Engineer: The target is SWIM-type domain-containing protein, from Boreoeutheria.

Target sequence: MAVAARALTLPAVVEELLSEMAAAARDGAPIPDEHLLSLKFVFGSSAVQALDLVDRQSVTLISSPSGRRVYQVLGSSGRTYVCLASCHYCSCPAFAFSVLRKGDSLLCKHLLAVYLSQVMRTCQHLSVSDKQLTDVLLMEKTQEAS

Starting minibinder: SRIEREIEFLAKRIKAGVKILKLIIRYNKQGALSDKLMRKSLKRFRISDREFTADMKIVRRKSKGNPKAQEKLAYADALFVEFKELKAYIENN

In silico complex, binder last:
């Protein structure tokens, strides 16, 4: 039963790894190499790419007074993508094709970067109005067409 | 020394693999892993096995005549034996 909702939830192995990394990062301590290497075993090159996104401060948490929160991730091409971490969603093509349609991947690199930035508490923060948040979501729909 | 640091990093890489193999075995026994995750994980472990095999061969050669390096190599080798045993267990179950 739990496996049937896999696309909307993290596998138990991934959840445990992220939890261990979060515990190691408590009190501002750097993430041990063994956790980062473990991440690479699970996600391959996507882990390296996601860590690079985090290191470059490419992940921004956008929040508004209504309590709505979205993540914006600046990709290497200069394009931005919107991630909804609460429902395991990213607007990028790899999420649509590899995660949702084919089911061959657990996460895209952008969504993985979002989860890592939460664990490491390293994401940029931007407070906006409710209108501005809506505009970010509408702008993302326009970028998806291009 | 440089060779000692190379062996230490190799051991960390192998240890990370051992940890993930143990987690996969635990959650697979609980029925908490999908077949697609298992197949993708096994593919990655086979690639890592080949990479570790090559890296172990190199560090064994560079460690000749260096007792401190050989102590670290023995530790890395024990981890790699465990890695191979866990990988074989998953491949057969």
């Amino acid at each position: 039963m739990a496996v049937a909702a896999r696309a909307l939830t993290l596998p138990a192995v991934v959840e445990e790894l992220l939890s261990e990394m979060a515990a190691a990062a408590r009190d501002g301590a750097p993430i041990p190499d063994e956790h980062l290497l473990s991440l690479k075993f699970v996600f391959g090159s996507s882990a390296v790419q996601a860590l690079d996104l985090v290191d470059r401060q490419s992940v921004t948490l956008i929040s508004s007074p209504s309590g709505r929160r979205v993540y914006q991730v600046l990709g290497s091409s200069g394009r931005t993508y919107v991630c909804l971490a609460s429902c395991h969603y990213c607007s990028c093509p790899a999420f649509a094709f590899s995660v949702l349609r084919k089911g061959d991947s657990l996460l895209c690199k952008h969504l993985l970067a979002v989860y890592l930035s939460q664990v490491m508490r390293t994401c940029q923060h931007l407070s906006v109005s409710d209108k501005q948040l809506t505009d970010v979501l509408l702008m993302e729909k326009t970028q998806e067409a291009s | 020394s440089r060779i000692e640091r190379e062996i230490e990093f190799l051991a960390k890489r192998i240890k990370a693999g051992v940890k993930i193999l143990k987690l996969i075995i635990r959650y697979n026994k609980q029925g908490a892993l999908s077949d697609k995750l298992m197949r993708k994980s096994l593919k990655r472990f086979r690639i890592s096995d080949r990479e570790f095999t090559a890296d172990m061969k190199i560090v064994r050669r560079k460690s000749k005549g260096n007792p401190k390096a050989q102590e670290k190599l023995a530790y890395a080798d024990a981890l790699f034996v465990e890695f191979k045993e866990l990988k074989a267990y998953i491949e057969n179950n």

Analyst: All structures and outcomes here come from comparing computed models, and none is measured.

Engineer: The first design changes binder alanine 16 to phenylalanine. The alanine rests against target Leu37, Ser38 and Phe41. What happens?

Analyst: The replacement is predicted to weaken binding, so alanine stays. The binder cannot be placed reliably, perhaps because the ring has too little room.

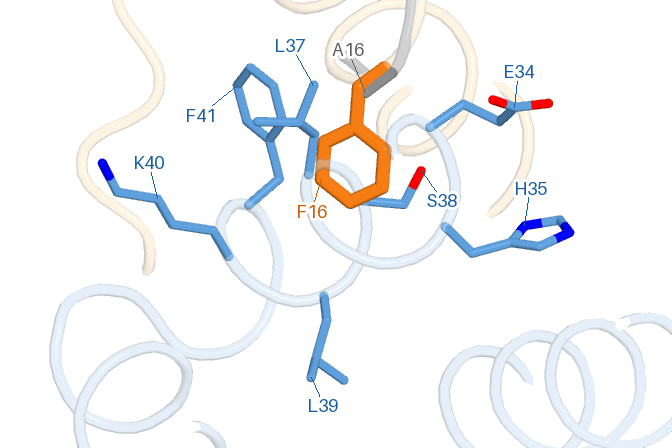
Alanine 16 to phenylalanine, overlaid on the earlier pose near target Leu37, Ser38 and Phe41, with the old side chain gray, the new one orange and target residues blue. Each close-up shows one of several predicted models, with close polar atoms joined by dashes; only those that persist from model to model count as bonds in the text.

Engineer: And binder lysine 36 to arginine? The lysine touches target Gly103 and hydrogen-bonds to the target's Lys102 backbone.

Analyst: That is a predicted gain, and it becomes the parent sequence, the basis for further comparison. The binder shifts, and Arg36 has no lasting partner. Binder Phe45 and Ile47 meet target Val42 and Phe41, which may outweigh contacts lost elsewhere.

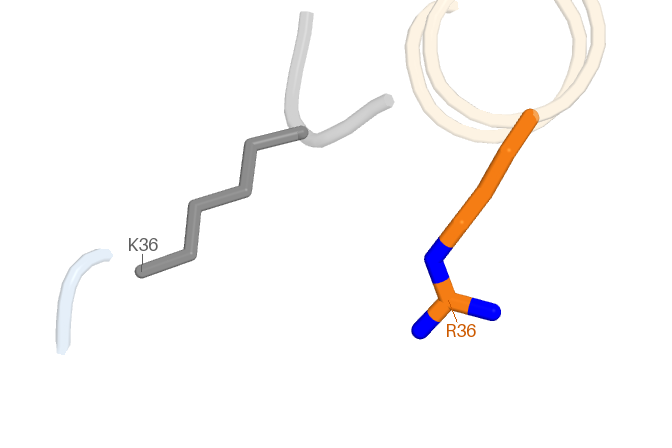
Lysine 36 to arginine, with the old binder overlaid on the new pose.

Engineer: Binder Gly17 grazes target Phe41. What about glycine 17 to threonine?

Analyst: It is predicted to destabilize the complex severely, so glycine stays. No dependable pose emerges, suggesting that a branched side chain crowds this spot.

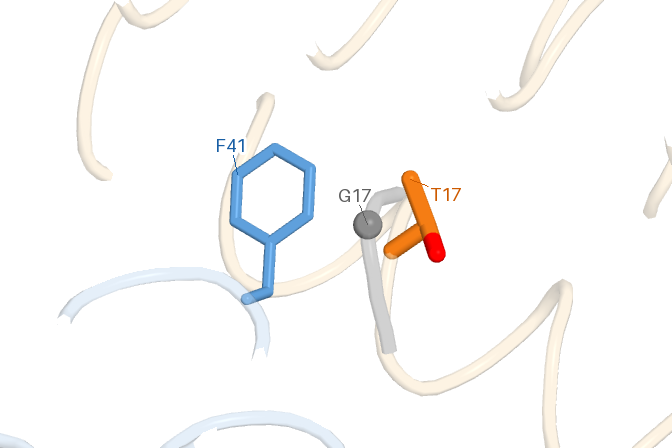
Glycine 17 to threonine, beside target Phe41.

Engineer: What about binder lysine 40 to isoleucine? The lysine has no consistent target contact.

Analyst: Predicted binding is about the same, and the parent sequence stands. The isoleucine reaches target Asp104, Ser105 and Leu106, but the binder moves and loses some packing on target Glu16, Phe41 and Val42, possibly cancelling the benefit.

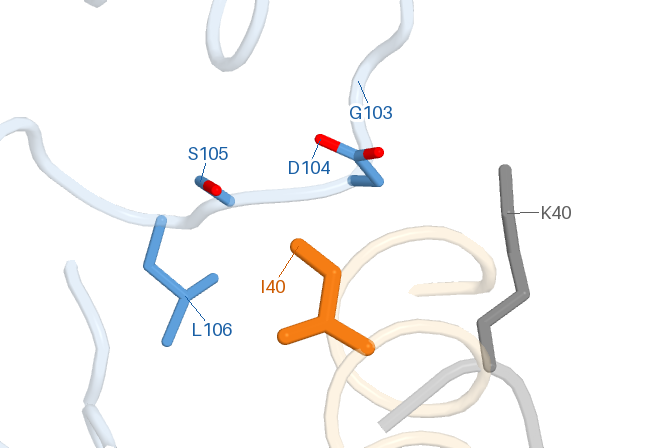
Lysine 40 to isoleucine, overlaid on the new pose by target Gly103 through Leu106.

Engineer: Binder Phe9 leans on target Leu37. How does phenylalanine 9 to alanine fare?

Analyst: This design is predicted to bind more weakly and is dropped. The pose moves and that contact disappears, probably because a methyl group cannot reach the leucine.

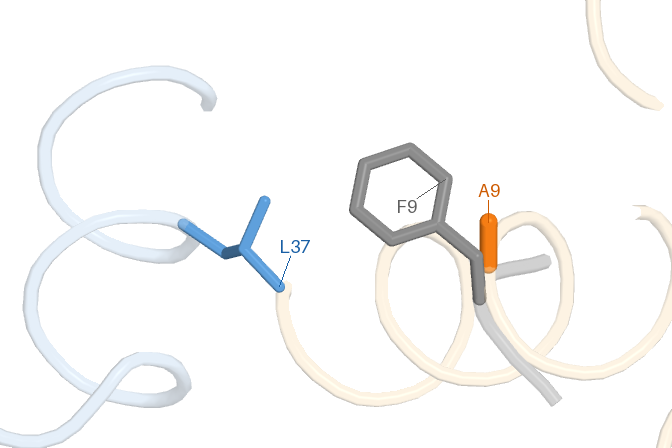
Phenylalanine 9 to alanine, near target Leu37.

Engineer: In the binder's third helix, Phe83 touches target Phe41. What about phenylalanine 83 to leucine?

Analyst: It is predicted to strengthen binding and is kept. Leu83 loses that contact, while binder Arg13 settles against target Leu37. The benefit may come indirectly, from the shifted pose.

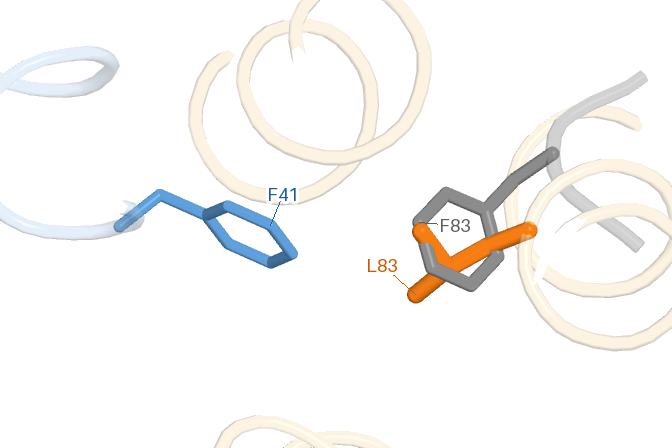
Phenylalanine 83 to leucine, with target Phe41.

Engineer: And binder phenylalanine 45 to isoleucine, where the ring only brushes target Phe41?

Analyst: The prediction hardly moves, so phenylalanine remains. Isoleucine makes no steady contact, and there was probably little to lose.

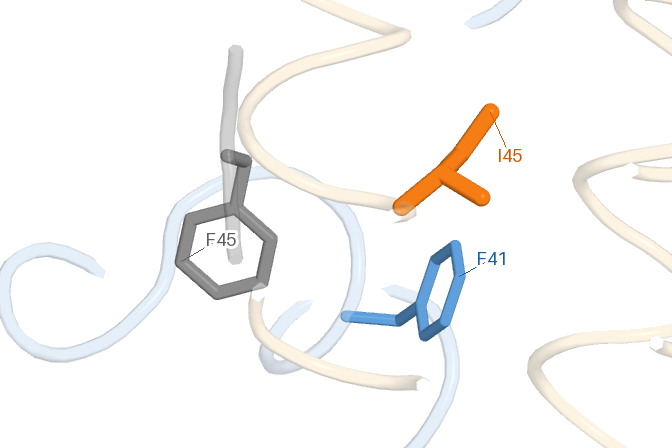
Phenylalanine 45 to isoleucine, overlaid on the new pose near target Phe41.

Engineer: Binder Leu21, in the first helix, lies against target Phe41. What does leucine 21 to threonine do?

Analyst: It brings a large predicted loss and is discarded. The binder shifts and threonine only skims the ring, likely being too short and polar to cover it.

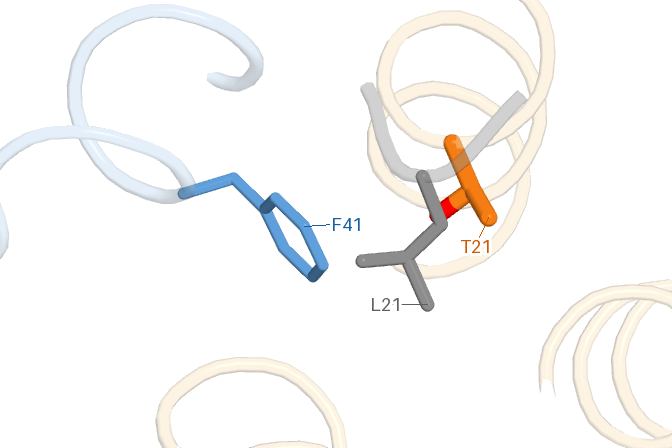
Leucine 21 to threonine, beside target Phe41.

Engineer: What about binder arginine 44 to aspartate together with isoleucine 47 to tryptophan? Neither old residue holds a steady target contact.

Analyst: The pair is predicted to weaken binding greatly, and neither is kept. In an altered pose, Asp44 meets target Leu106, while Trp47 packs against target Phe41 and forms a backbone hydrogen bond with it. A charge beside leucine or the tryptophan's bulk could be costly, but their effects cannot be separated.

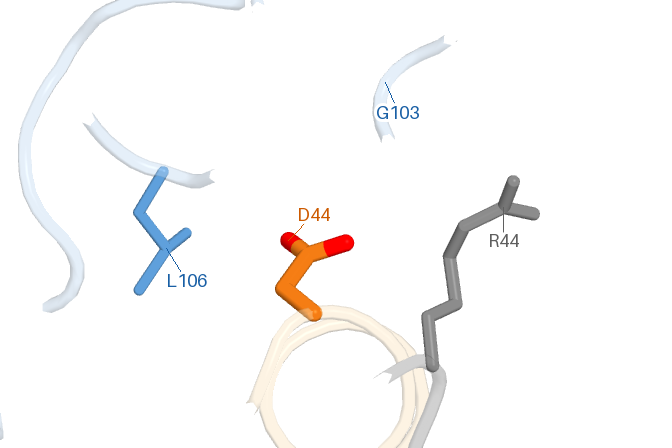
Arginine 44 to aspartate, overlaid on the new pose near target Gly103 and Leu106.

Engineer: Binder Lys40 still lacks a regular partner. How does lysine 40 to isoleucine fare in the present parent sequence?

Analyst: Here it is predicted to stabilize the complex, and it carries forward. Ile40 lies along target Asp104, Ser105 and Leu106, while binder Arg36 and Arg39 hydrogen-bond to the backbones of target Val99 and Gly103. With binder Leu83 present, no contacts are given up, which may explain the difference.

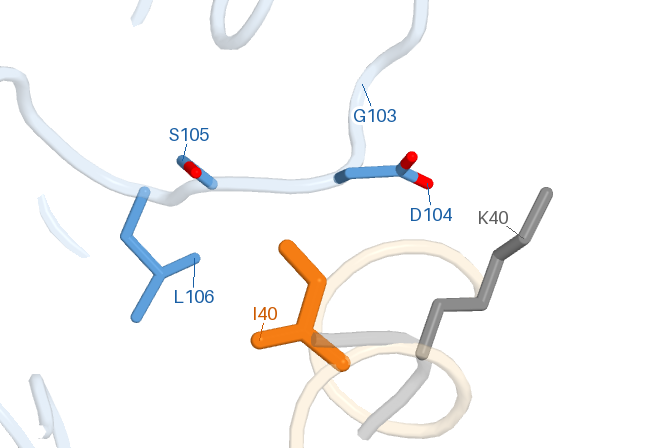
Lysine 40 to isoleucine, by target Gly103 through Leu106.

Engineer: What about binder arginine 39 to leucine, given that arginine's bond to target Gly103?

Analyst: Modelled binding is essentially unchanged, and arginine stays. The hydrogen bond vanishes, so it probably contributes little.

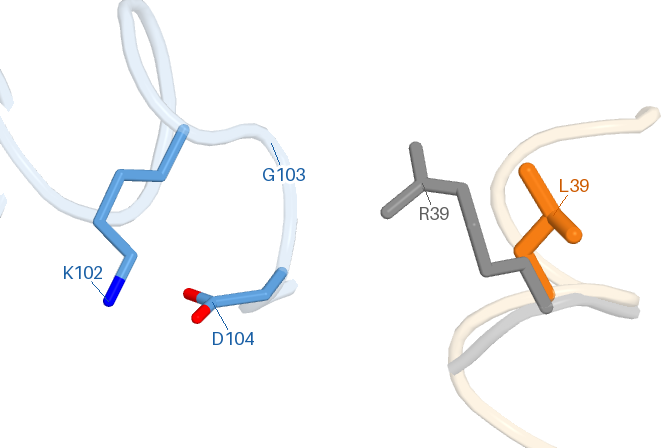
Arginine 39 to leucine, near target Lys102, Gly103 and Asp104.

Engineer: Binder Ala16 now sits against target Leu37 and Ser38. And alanine 16 to tyrosine?

Analyst: That design is predicted to bind far more weakly and is set aside. Tyrosine touches target Glu34 and Leu37 but leaves Ser38. Despite new polar contacts elsewhere, a ring again seems too bulky here.

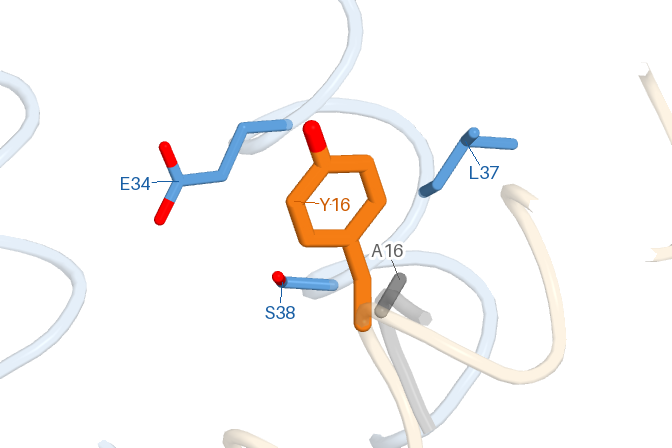
Alanine 16 to tyrosine, with target Glu34, Leu37 and Ser38.

Engineer: How about binder leucine 21 to arginine, at its contact with target Phe41?

Analyst: The predicted loss is large, so leucine stays. Arginine still touches the ring, but like threonine it is probably a poor substitute for a fully nonpolar side chain.

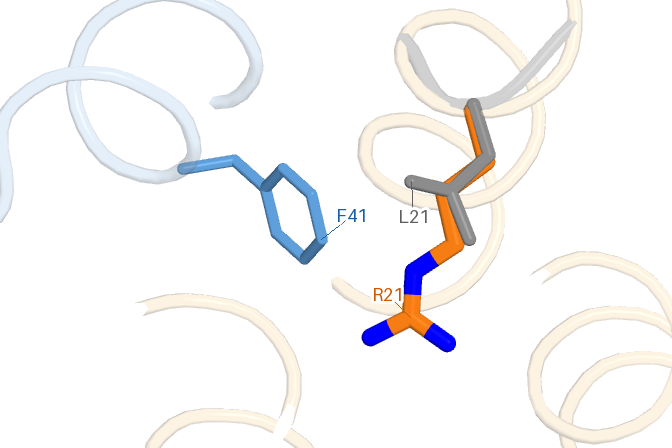
Leucine 21 to arginine, beside target Phe41.

Engineer: What about binder serine 41 to leucine with phenylalanine 45 to isoleucine? Neither old residue consistently reaches the target.

Analyst: This design is predicted to bind more tightly and becomes the parent sequence. Ile45 packs against target Phe41 and Leu41 brushes target Val42 and Leu106, though binder Lys19 loses a salt bridge to target Glu34. A better hydrophobic fit is plausible. Ile45 alone was neutral in an earlier parent sequence, so the credit goes to the pair.

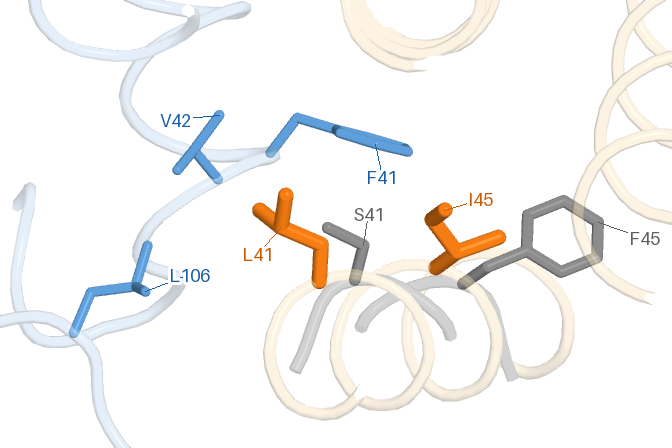
Serine 41 to leucine and phenylalanine 45 to isoleucine, near target Phe41, Val42 and Leu106.

Engineer: Binder Ile40 covers target Gly103 through Leu106, and binder Leu41 has those light contacts. What of isoleucine 40 to valine with leucine 41 to phenylalanine?

Analyst: Predicted binding stays level, so neither is adopted. Valine keeps the loop contacts except target Gly103, and the new ring reaches target Val13 and Leu106. This patch may accept several nonpolar shapes.

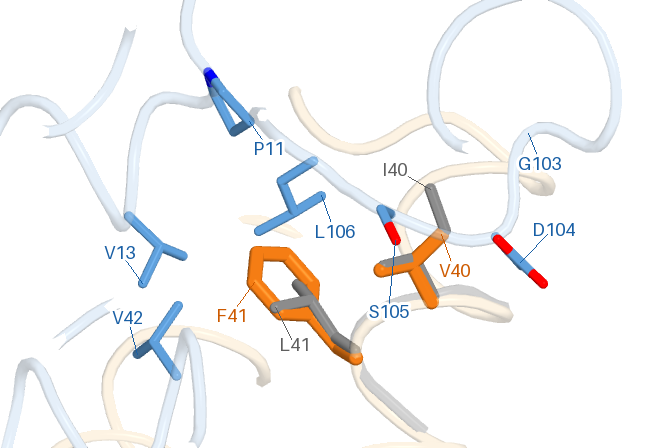
Isoleucine 40 to valine and leucine 41 to phenylalanine, with target Val13, Val42 and Gly103 through Leu106.

Engineer: Binder Leu83 has no persistent target contact. What about leucine 83 to phenylalanine?

Analyst: There is no appreciable predicted change, and leucine remains. The ring regains target Phe41, and binder Arg44 hydrogen-bonds to the backbone of target Lys40. Leucine's earlier advantage apparently depends on the surrounding sequence.

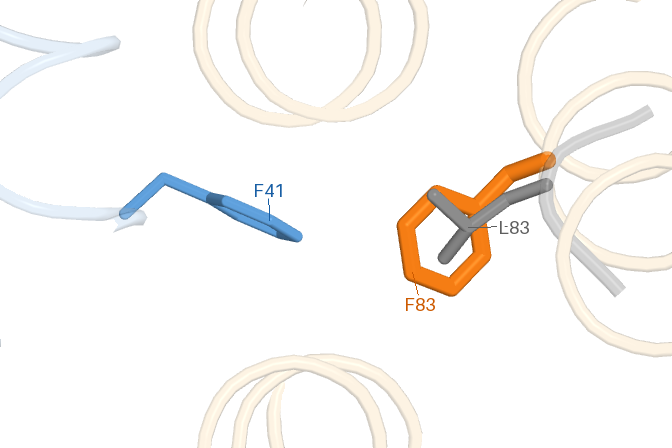
Leucine 83 to phenylalanine, near target Phe41.

Engineer: Which design is best overall?

Analyst: The one carrying Arg36, Ile40, Leu41, Ile45 and Leu83 in the binder, which is predicted to bind far more tightly than the start.

Final sequence: SRIEREIEFLAKRIKAGVKILKLIIRYNKQGALSDRLMRILLKRIRISDREFTADMKIVRRKSKGNPKAQEKLAYADALFVELKELKAYIENN

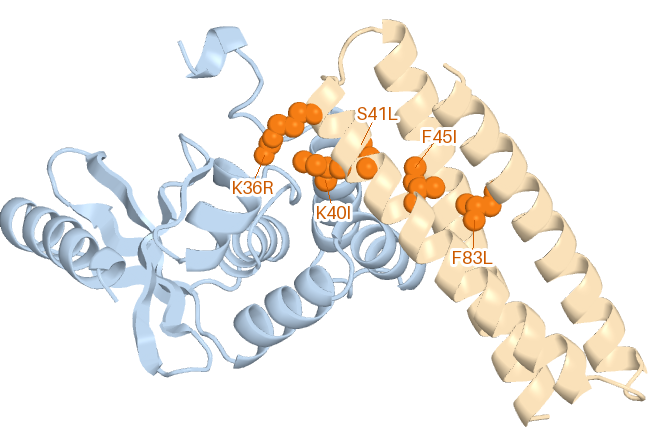
The final complex, with the target pale blue, the binder pale orange and side chains that differ from the start as orange spheres.

Engineer: What does this target want from a binder?

Analyst: The predictions favor nonpolar cover for target Leu37 and Phe41. On the binder's first helix, that means a large hydrophobe at 9, leucine at 21 and very small residues at 16 and 17. Binder Ile20, Leu23 and Tyr27 add packing, and binder Lys19 and Arg26 form salt bridges with target Glu20 and Glu16, though no replacement tests these.

On the second helix, the predictions favor arginine at 36, a branched hydrophobe at 40 against the target loop around Leu106, and leucine at 41 paired with isoleucine at 45. The gains at 40 and at third-helix position 83 depend on context. The predictions disfavor rings at binder position 16, threonine at 17, polar or charged residues at 21, alanine at 9, and aspartate at 44 combined with tryptophan at 47.